Engineer: The target is antibiotic biosynthesis monooxygenase from Solirubrobacterales.

Target sequence: MHELEIIALFTPAEHRAQDVEDVLKAAVTPSRAEPGNVAYAVRRLAGTPTRYAVLERWADDEAFAAHGQTPHIRRLLDRADELLTGPPELLHFAAGEVA

Starting minibinder: MELRRRALEAIERLFREAIERAARRQGPEYLDPNSPLYRAHKLPLTEFFYNRYVKKGRYEELIRL

Computed backbone of the complex, before any changes:
């Protein structure tokens, strides 16, 4: 089993940063309660324009896939067209640490 | 030839472009339909464009993207 480490990036539409922050925060507790969640946190990127990163770690591929189907993520995605300039972006990490 | 059909086709094109871009930047896993990275892009992206454009009748705007 190989853990997945993910950064999901959210870019708020003009004047919507607080709404995005609120929606992302609402997903934290239920995401941390999901089977296979190792870590789940929301951070604001420094600088302008405002952006948010969700830092995620999941025990395996199945846990991450199931996360995408949960009601709390569905509720977030149902508002994405209203709140974001585009779809969320994903970054993942290669296996193993560099340093 | 119906504008709505062309708009739905545009969503498929936008998805293909996005995962191809991600694959060039971060690796071929993004192109594998069985990978979580592919799946994690598909639904959020397709629903985003469907809700913003197709659901609201904004077909030509989507086609031009």
């Amino acid at each position: 089993m190989h853990e997945l480490e993910i950064i999901a990036l959210f870019t708020p539409a003009e004047h919507r940063a607080q709404d995005v922050e609120d929606v992302l925060k609402a997903a934290v507790t239920p995401s941390r309660a999901e089977p296979g969640n190792v870590a789940y946190a929301v951070r604001r990127l420094a600088g302008t324009p405002t952006r948010y990163a969700v830092l995620e770690r999941w025990a395996d591929d199945e846990a991450f896939a199931a996360h995408g189907q949960t009601p709390h993520i569905r509720r977030l995605l149902d508002r994405a067209d209203e709140l974001l300039t585009g779809p969320p972006e994903l970054l993942h990490f290669a296996a193993g640490e560099v340093a | 030839m119906e504008l709505r059909r062309r708009a739905l086709e545009a969503i498929e094109r936008l998805f293909r472009e996005a995962i191809e871009r991600a694959a060039r930047r971060q690796g071929p896993e993004y192109l594998d339909p069985n990978s979580p990275l592919y799946r994690a892009h598909k639904l959020p992206l397709t629903e985003f464009f469907y809700n913003r454009y197709v659901k609201k009748g904004r077909y030509e705007e989507l086609i031009r993207l």

Analyst: All structures and binding outcomes here are predictions from evaluating modelled interfaces, not measurements.

Engineer: How does the binder fare with p.Leu37Glu and p.Pro44Ala, both in helix 2?

Analyst: It ranks lower. In the parent, Leu37 rests against the target's His92 and Pro44 against its Leu77. The candidate has no reliable pose, so losing nonpolar contact is only a possible explanation.

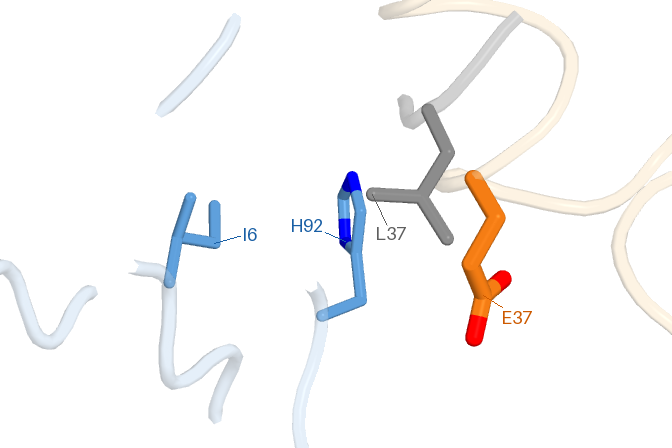
The p.Leu37Glu site near Ile6 and His92, with the old side chain gray, the new one orange and target residues blue. Here and below, any dashes link polar atoms that lie close in one sampled model; the text counts only contacts that most of the models share.

Engineer: What about p.Gln26Ile in helix 1 with p.Leu45Val in helix 2?

Analyst: This pair ranks lower. Ile26 touches the target's Leu91 and His92 but cannot make Gln26's hydrogen bond to the His92 backbone. The shorter Val45 only grazes the target's Pro87. Either loss may outweigh Pro44's new contact with target Pro88.

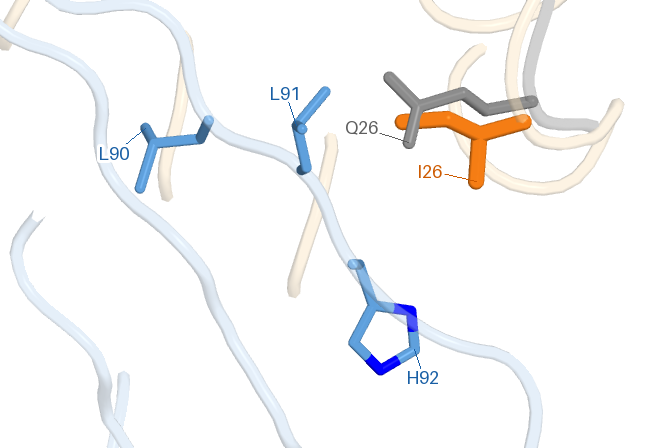
The p.Gln26Ile site beside target Leu90, Leu91 and His92.

Engineer: And p.Arg21Glu, p.Pro44Val and p.Phe48Trp?

Analyst: The candidate ranks higher and becomes the parent. Trp48 covers much the same target patch as phenylalanine, from Ala80 to Pro87, and adds backbone hydrogen bonds to Ala80 and Gly86. Its ring NH offers a donor that phenylalanine lacks. Val44 meets target Pro88 instead of Leu77, which the binder's Leu43 now touches. Position 21 has no lasting contact either way. Tryptophan plausibly helps, but its effect is not isolated.

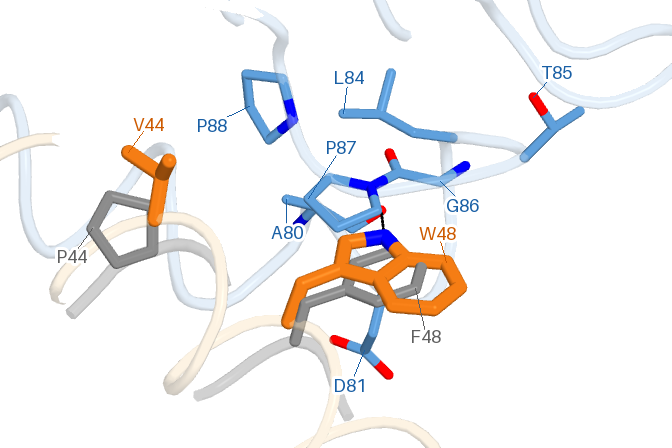
The p.Phe48Trp and p.Pro44Val sites with target Ala80, Asp81 and Leu84 through Pro88.

Engineer: What comes of p.Glu47Met, p.Asn51Ser and p.Arg52Gln?

Analyst: They rank much lower, with no dependable pose. The parent's Glu47 forms a salt bridge with target Arg74, while Asn51 and Arg52 flank target Asp81, Arg52 hydrogen-bonding to its backbone. Disturbing these polar contacts together may be the cost.

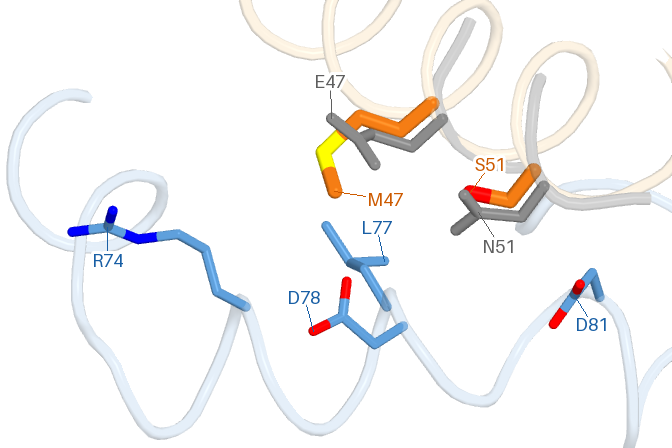
The p.Glu47Met and p.Asn51Ser sites near target Arg74, Leu77, Asp78 and Asp81.

Engineer: Suppose the mutations are p.Arg25Met, p.Glu47Leu and p.Asn51Asp.

Analyst: That ranks lower. Leu47 trades the Arg74 salt bridge for contact with target Leu77, and Met25 loses arginine's salt bridge to target Glu89. Asp51 puts negative charge beside the target's Asp78 and Asp81, where repulsion is likely.

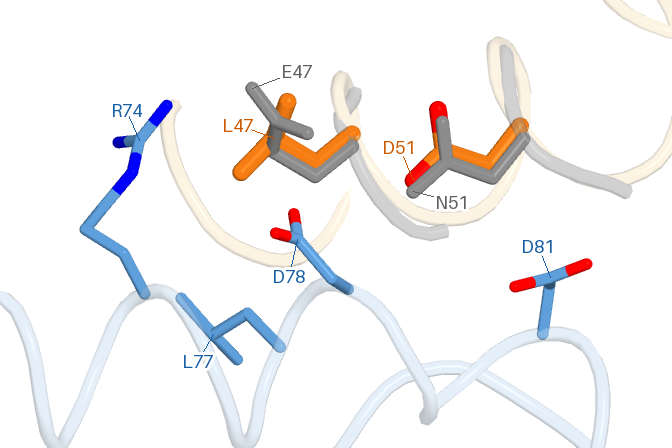
The p.Asn51Asp and p.Glu47Leu sites facing target Arg74, Leu77, Asp78 and Asp81.

Engineer: How about p.Gln26Val, p.Glu29Ser and p.Trp48Gln?

Analyst: This candidate ranks far lower and cannot be placed reliably. In the parent, Gln26 hydrogen-bonds to the target backbone at Leu90 and His92, loop residue Glu29 bonds to His92, and Trp48 supplies a broad ring. The smaller replacements probably weaken both ends of the interface.

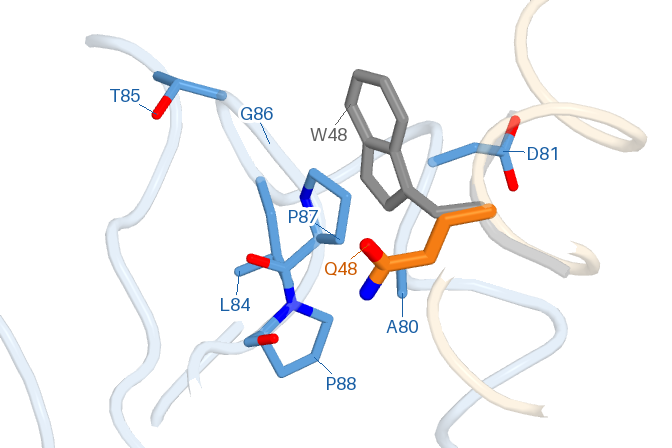
The p.Trp48Gln variant overlaid on the parent's pose, near target Ala80, Asp81 and Leu84 through Pro88.

Engineer: What do p.Glu47Arg and p.Phe49His do?

Analyst: The rank is about level, so the parent stays. Arg47 reverses the charge pattern: it pairs with target Asp78 but sits near the positive Arg74. It also touches target Leu77. His49 loses phenylalanine's contact with target Pro87, and Trp48 loses both backbone hydrogen bonds. Gains and losses may cancel.

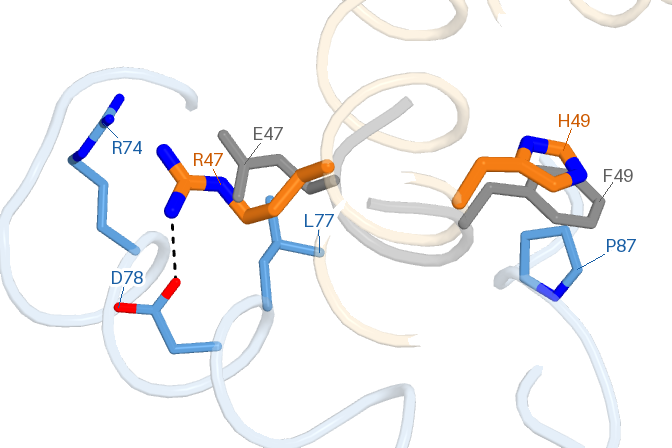
The p.Glu47Arg and p.Phe49His sites with target Arg74, Leu77, Asp78 and Pro87.

Engineer: And p.Tyr30Phe with p.Phe49Ala?

Analyst: Together they rank lower. Phe30, in the loop, still touches target His92 but lacks the hydroxyl that bonded to it. Ala49 no longer reaches target Pro87, and Trp48 loses its bond to target Gly86. These losses come without an evident gain.

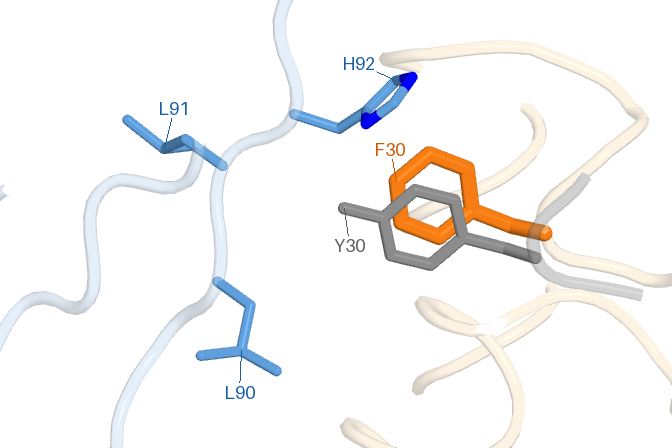
The p.Tyr30Phe site beside target Leu90, Leu91 and His92.

Engineer: Where do p.Leu37Ala, p.Arg39Trp and p.Trp48Tyr land?

Analyst: They roughly tie with the parent, which is retained. Ala37 still touches target His92, though Tyr30's hydrogen bond there disappears. Trp39 lies against target Phe64 and Ala65, where arginine only brushed Ala65. Tyr48 keeps most of tryptophan's contacts and bonds to the target backbone at Leu84 and Gly86, suggesting that another aromatic donor can serve.

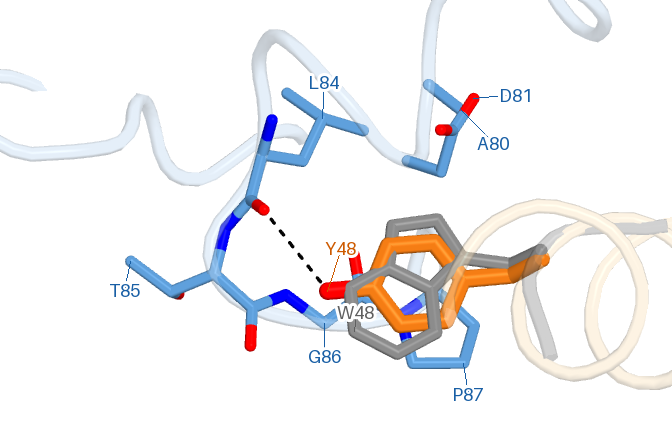
The p.Trp48Tyr site among target Ala80, Asp81 and Leu84 through Pro87.

Engineer: What happens with p.His41Asn and p.Leu45Phe?

Analyst: The pair ranks higher and is carried forward. Both helix 2 positions keep their target partners, Leu90 for Asn41 and Pro87 for Phe45, while Tyr30 loses its bond to His92. Aromatic rings often stack well against proline, but the contacts alone do not explain the gain.

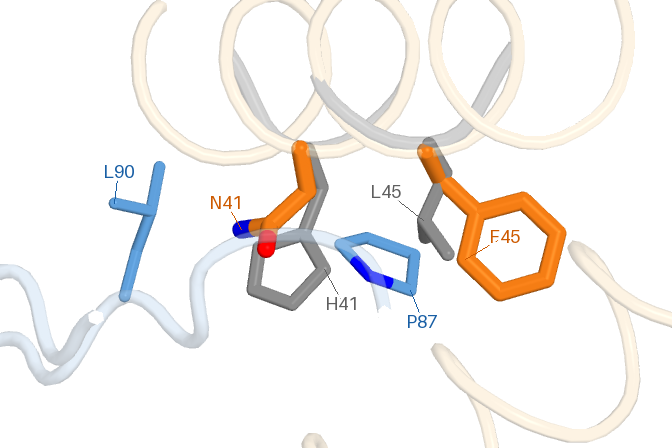
The p.His41Asn and p.Leu45Phe sites with target Pro87 and Leu90.

Engineer: How do p.Ala40Ile, p.Phe45Ala and p.Trp48Phe compare?

Analyst: They rank lower. Ile40 keeps target Phe64 and adds Leu90, but Ala45 scarcely reaches target Pro87, and Phe48 cannot make tryptophan's backbone hydrogen bonds. Bonds regained by the binder's Tyr30 and Arg52 apparently do not compensate.

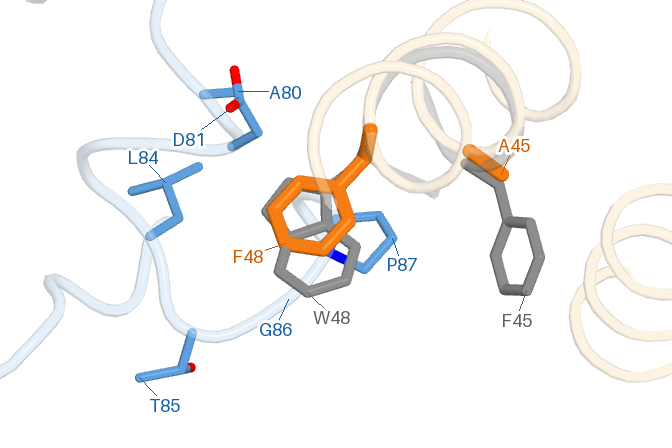
The p.Trp48Phe and p.Phe45Ala sites near target Ala80, Asp81 and Leu84 through Pro87.

Engineer: What about p.Glu29Leu and p.Glu47Gln?

Analyst: The rank hardly moves, and neither is kept. Leu29 retains contact with target His92 but loses the hydrogen bond. Gln47 removes a negative charge near target Asp78 and just skims Leu77. Neither glutamate appears essential.

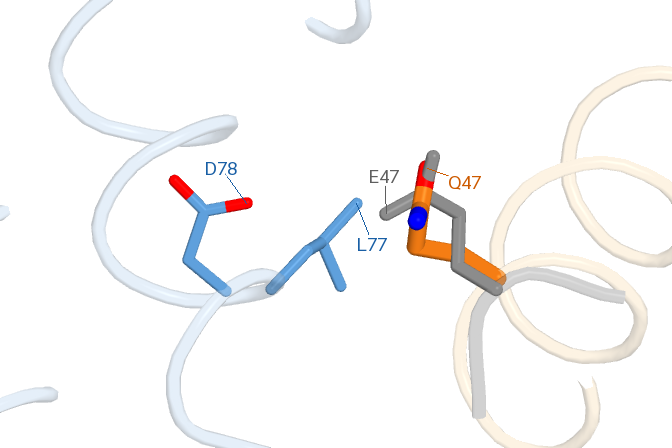
The p.Glu47Gln site beside target Leu77 and Asp78.

Engineer: And p.Glu2Ser with p.Pro36Ile?

Analyst: This candidate ranks higher, making it the parent. Position 2 has no persistent target contact before or after. Ile36, early in helix 2, keeps proline's contacts with target Leu4, Asp61 and Phe64 and adds Ala65. Fuller coverage of this largely nonpolar patch is the likelier cause, though the mutations are not separated.

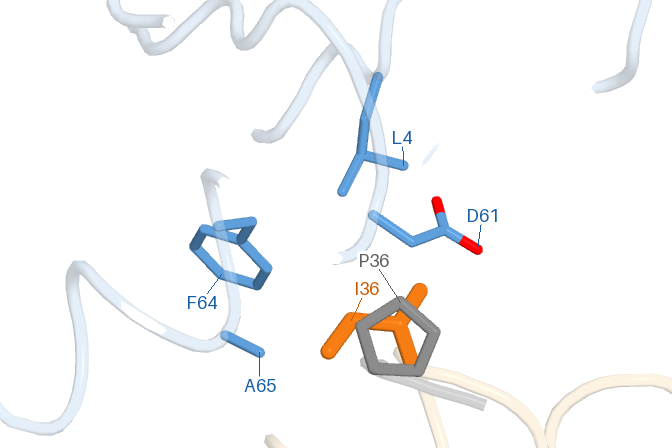
The p.Pro36Ile site against target Leu4, Asp61, Phe64 and Ala65.

Engineer: What is the result of p.Leu37Thr, p.Phe45Val and p.Trp48Asn?

Analyst: It ranks far lower, with no trustworthy pose. The parent's Leu37 touches target His92, while Phe45 and Trp48 both cover target Pro87. Removing both rings probably strips away much of the buried surface, and asparagine's donor group cannot replace that bulk.

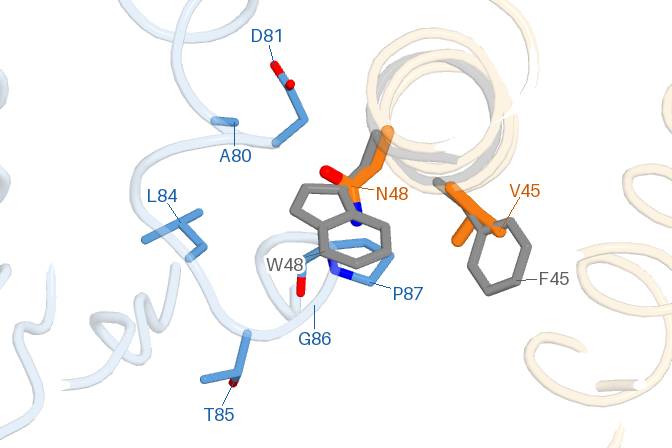
The p.Trp48Asn and p.Phe45Val variant overlaid on the parent's pose, near target Ala80, Asp81 and Leu84 through Pro87.

Engineer: How about p.Tyr30His, p.Leu37Ala and p.Glu47Ile?

Analyst: These rank higher, and all are kept. His30 and Ala37 both still touch target His92, although tyrosine's hydrogen bonds are gone and Gln26 gains one to the target's Leu90 backbone. Ile47 gives up the Arg74 salt bridge, avoids the like charge of Asp78 and, along with Val44, meets target Leu77. That nonpolar cluster may help. If so, the earlier Leu47 candidate may have suffered from its accompanying mutations.

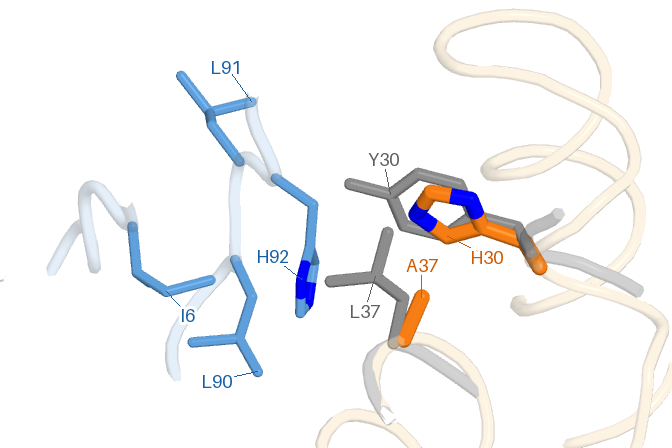
The p.Tyr30His and p.Leu37Ala sites near target Ile6, Leu90, Leu91 and His92.

Engineer: What do p.Asn51Tyr and p.Arg52Pro give?

Analyst: They rank much lower, and the pose is uncertain. Both original residues touch target Asp81, with Arg52 bonding to its backbone. Proline cannot make that bond and may distort helix 2, while tyrosine may crowd the site.

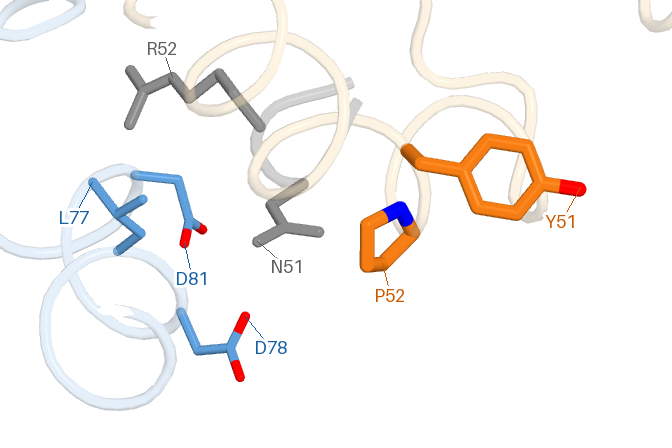
The p.Arg52Pro and p.Asn51Tyr variant overlaid on the parent's pose, near target Leu77, Asp78 and Asp81.

Engineer: Which design is best overall?

Analyst: The parent that gained His30, Ala37 and Ile47. It ranks far higher than the start, with a confidently predicted interface.

Final sequence: MSLRRRALEAIERLFREAIEEAARRQGPEHLDPNSIAYRANKLVFTIWFYNRYVKKGRYEELIRL

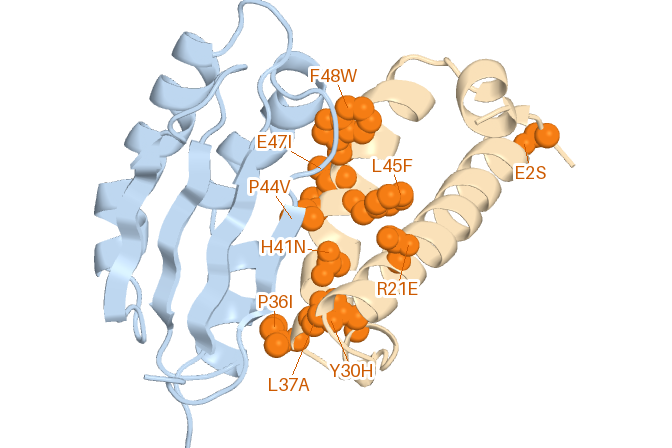
The whole final complex, with the target pale blue, the binder pale orange and side chains differing from the start as orange spheres.

Engineer: What does this target want from a binder?

Analyst: The predictions favor a largely nonpolar face on helix 2, edged with polar contacts, though mutations made together leave individual credit uncertain. Binder position 48 suits an aromatic donor, tryptophan or possibly tyrosine, against the target backbone from Ala80 to Gly86. Phe45 and Phe49 cover target Pro87. Aliphatic residues at 43, 44 and 47 gather around target Leu77, while Ile36 and Ala40 meet target Phe64.

At one edge, the binder's Gln26 bonds to the target strand at Leu90 and His92, with His30 and Ala37 beside His92. At the other, its Asn51, Arg52 and Lys56 surround target Asp81, the lysine forming a salt bridge. The predictions argue against small residues at 45, nonaromatic ones at 48, nonpolar ones at 26, negative charge at 51 and proline at 52.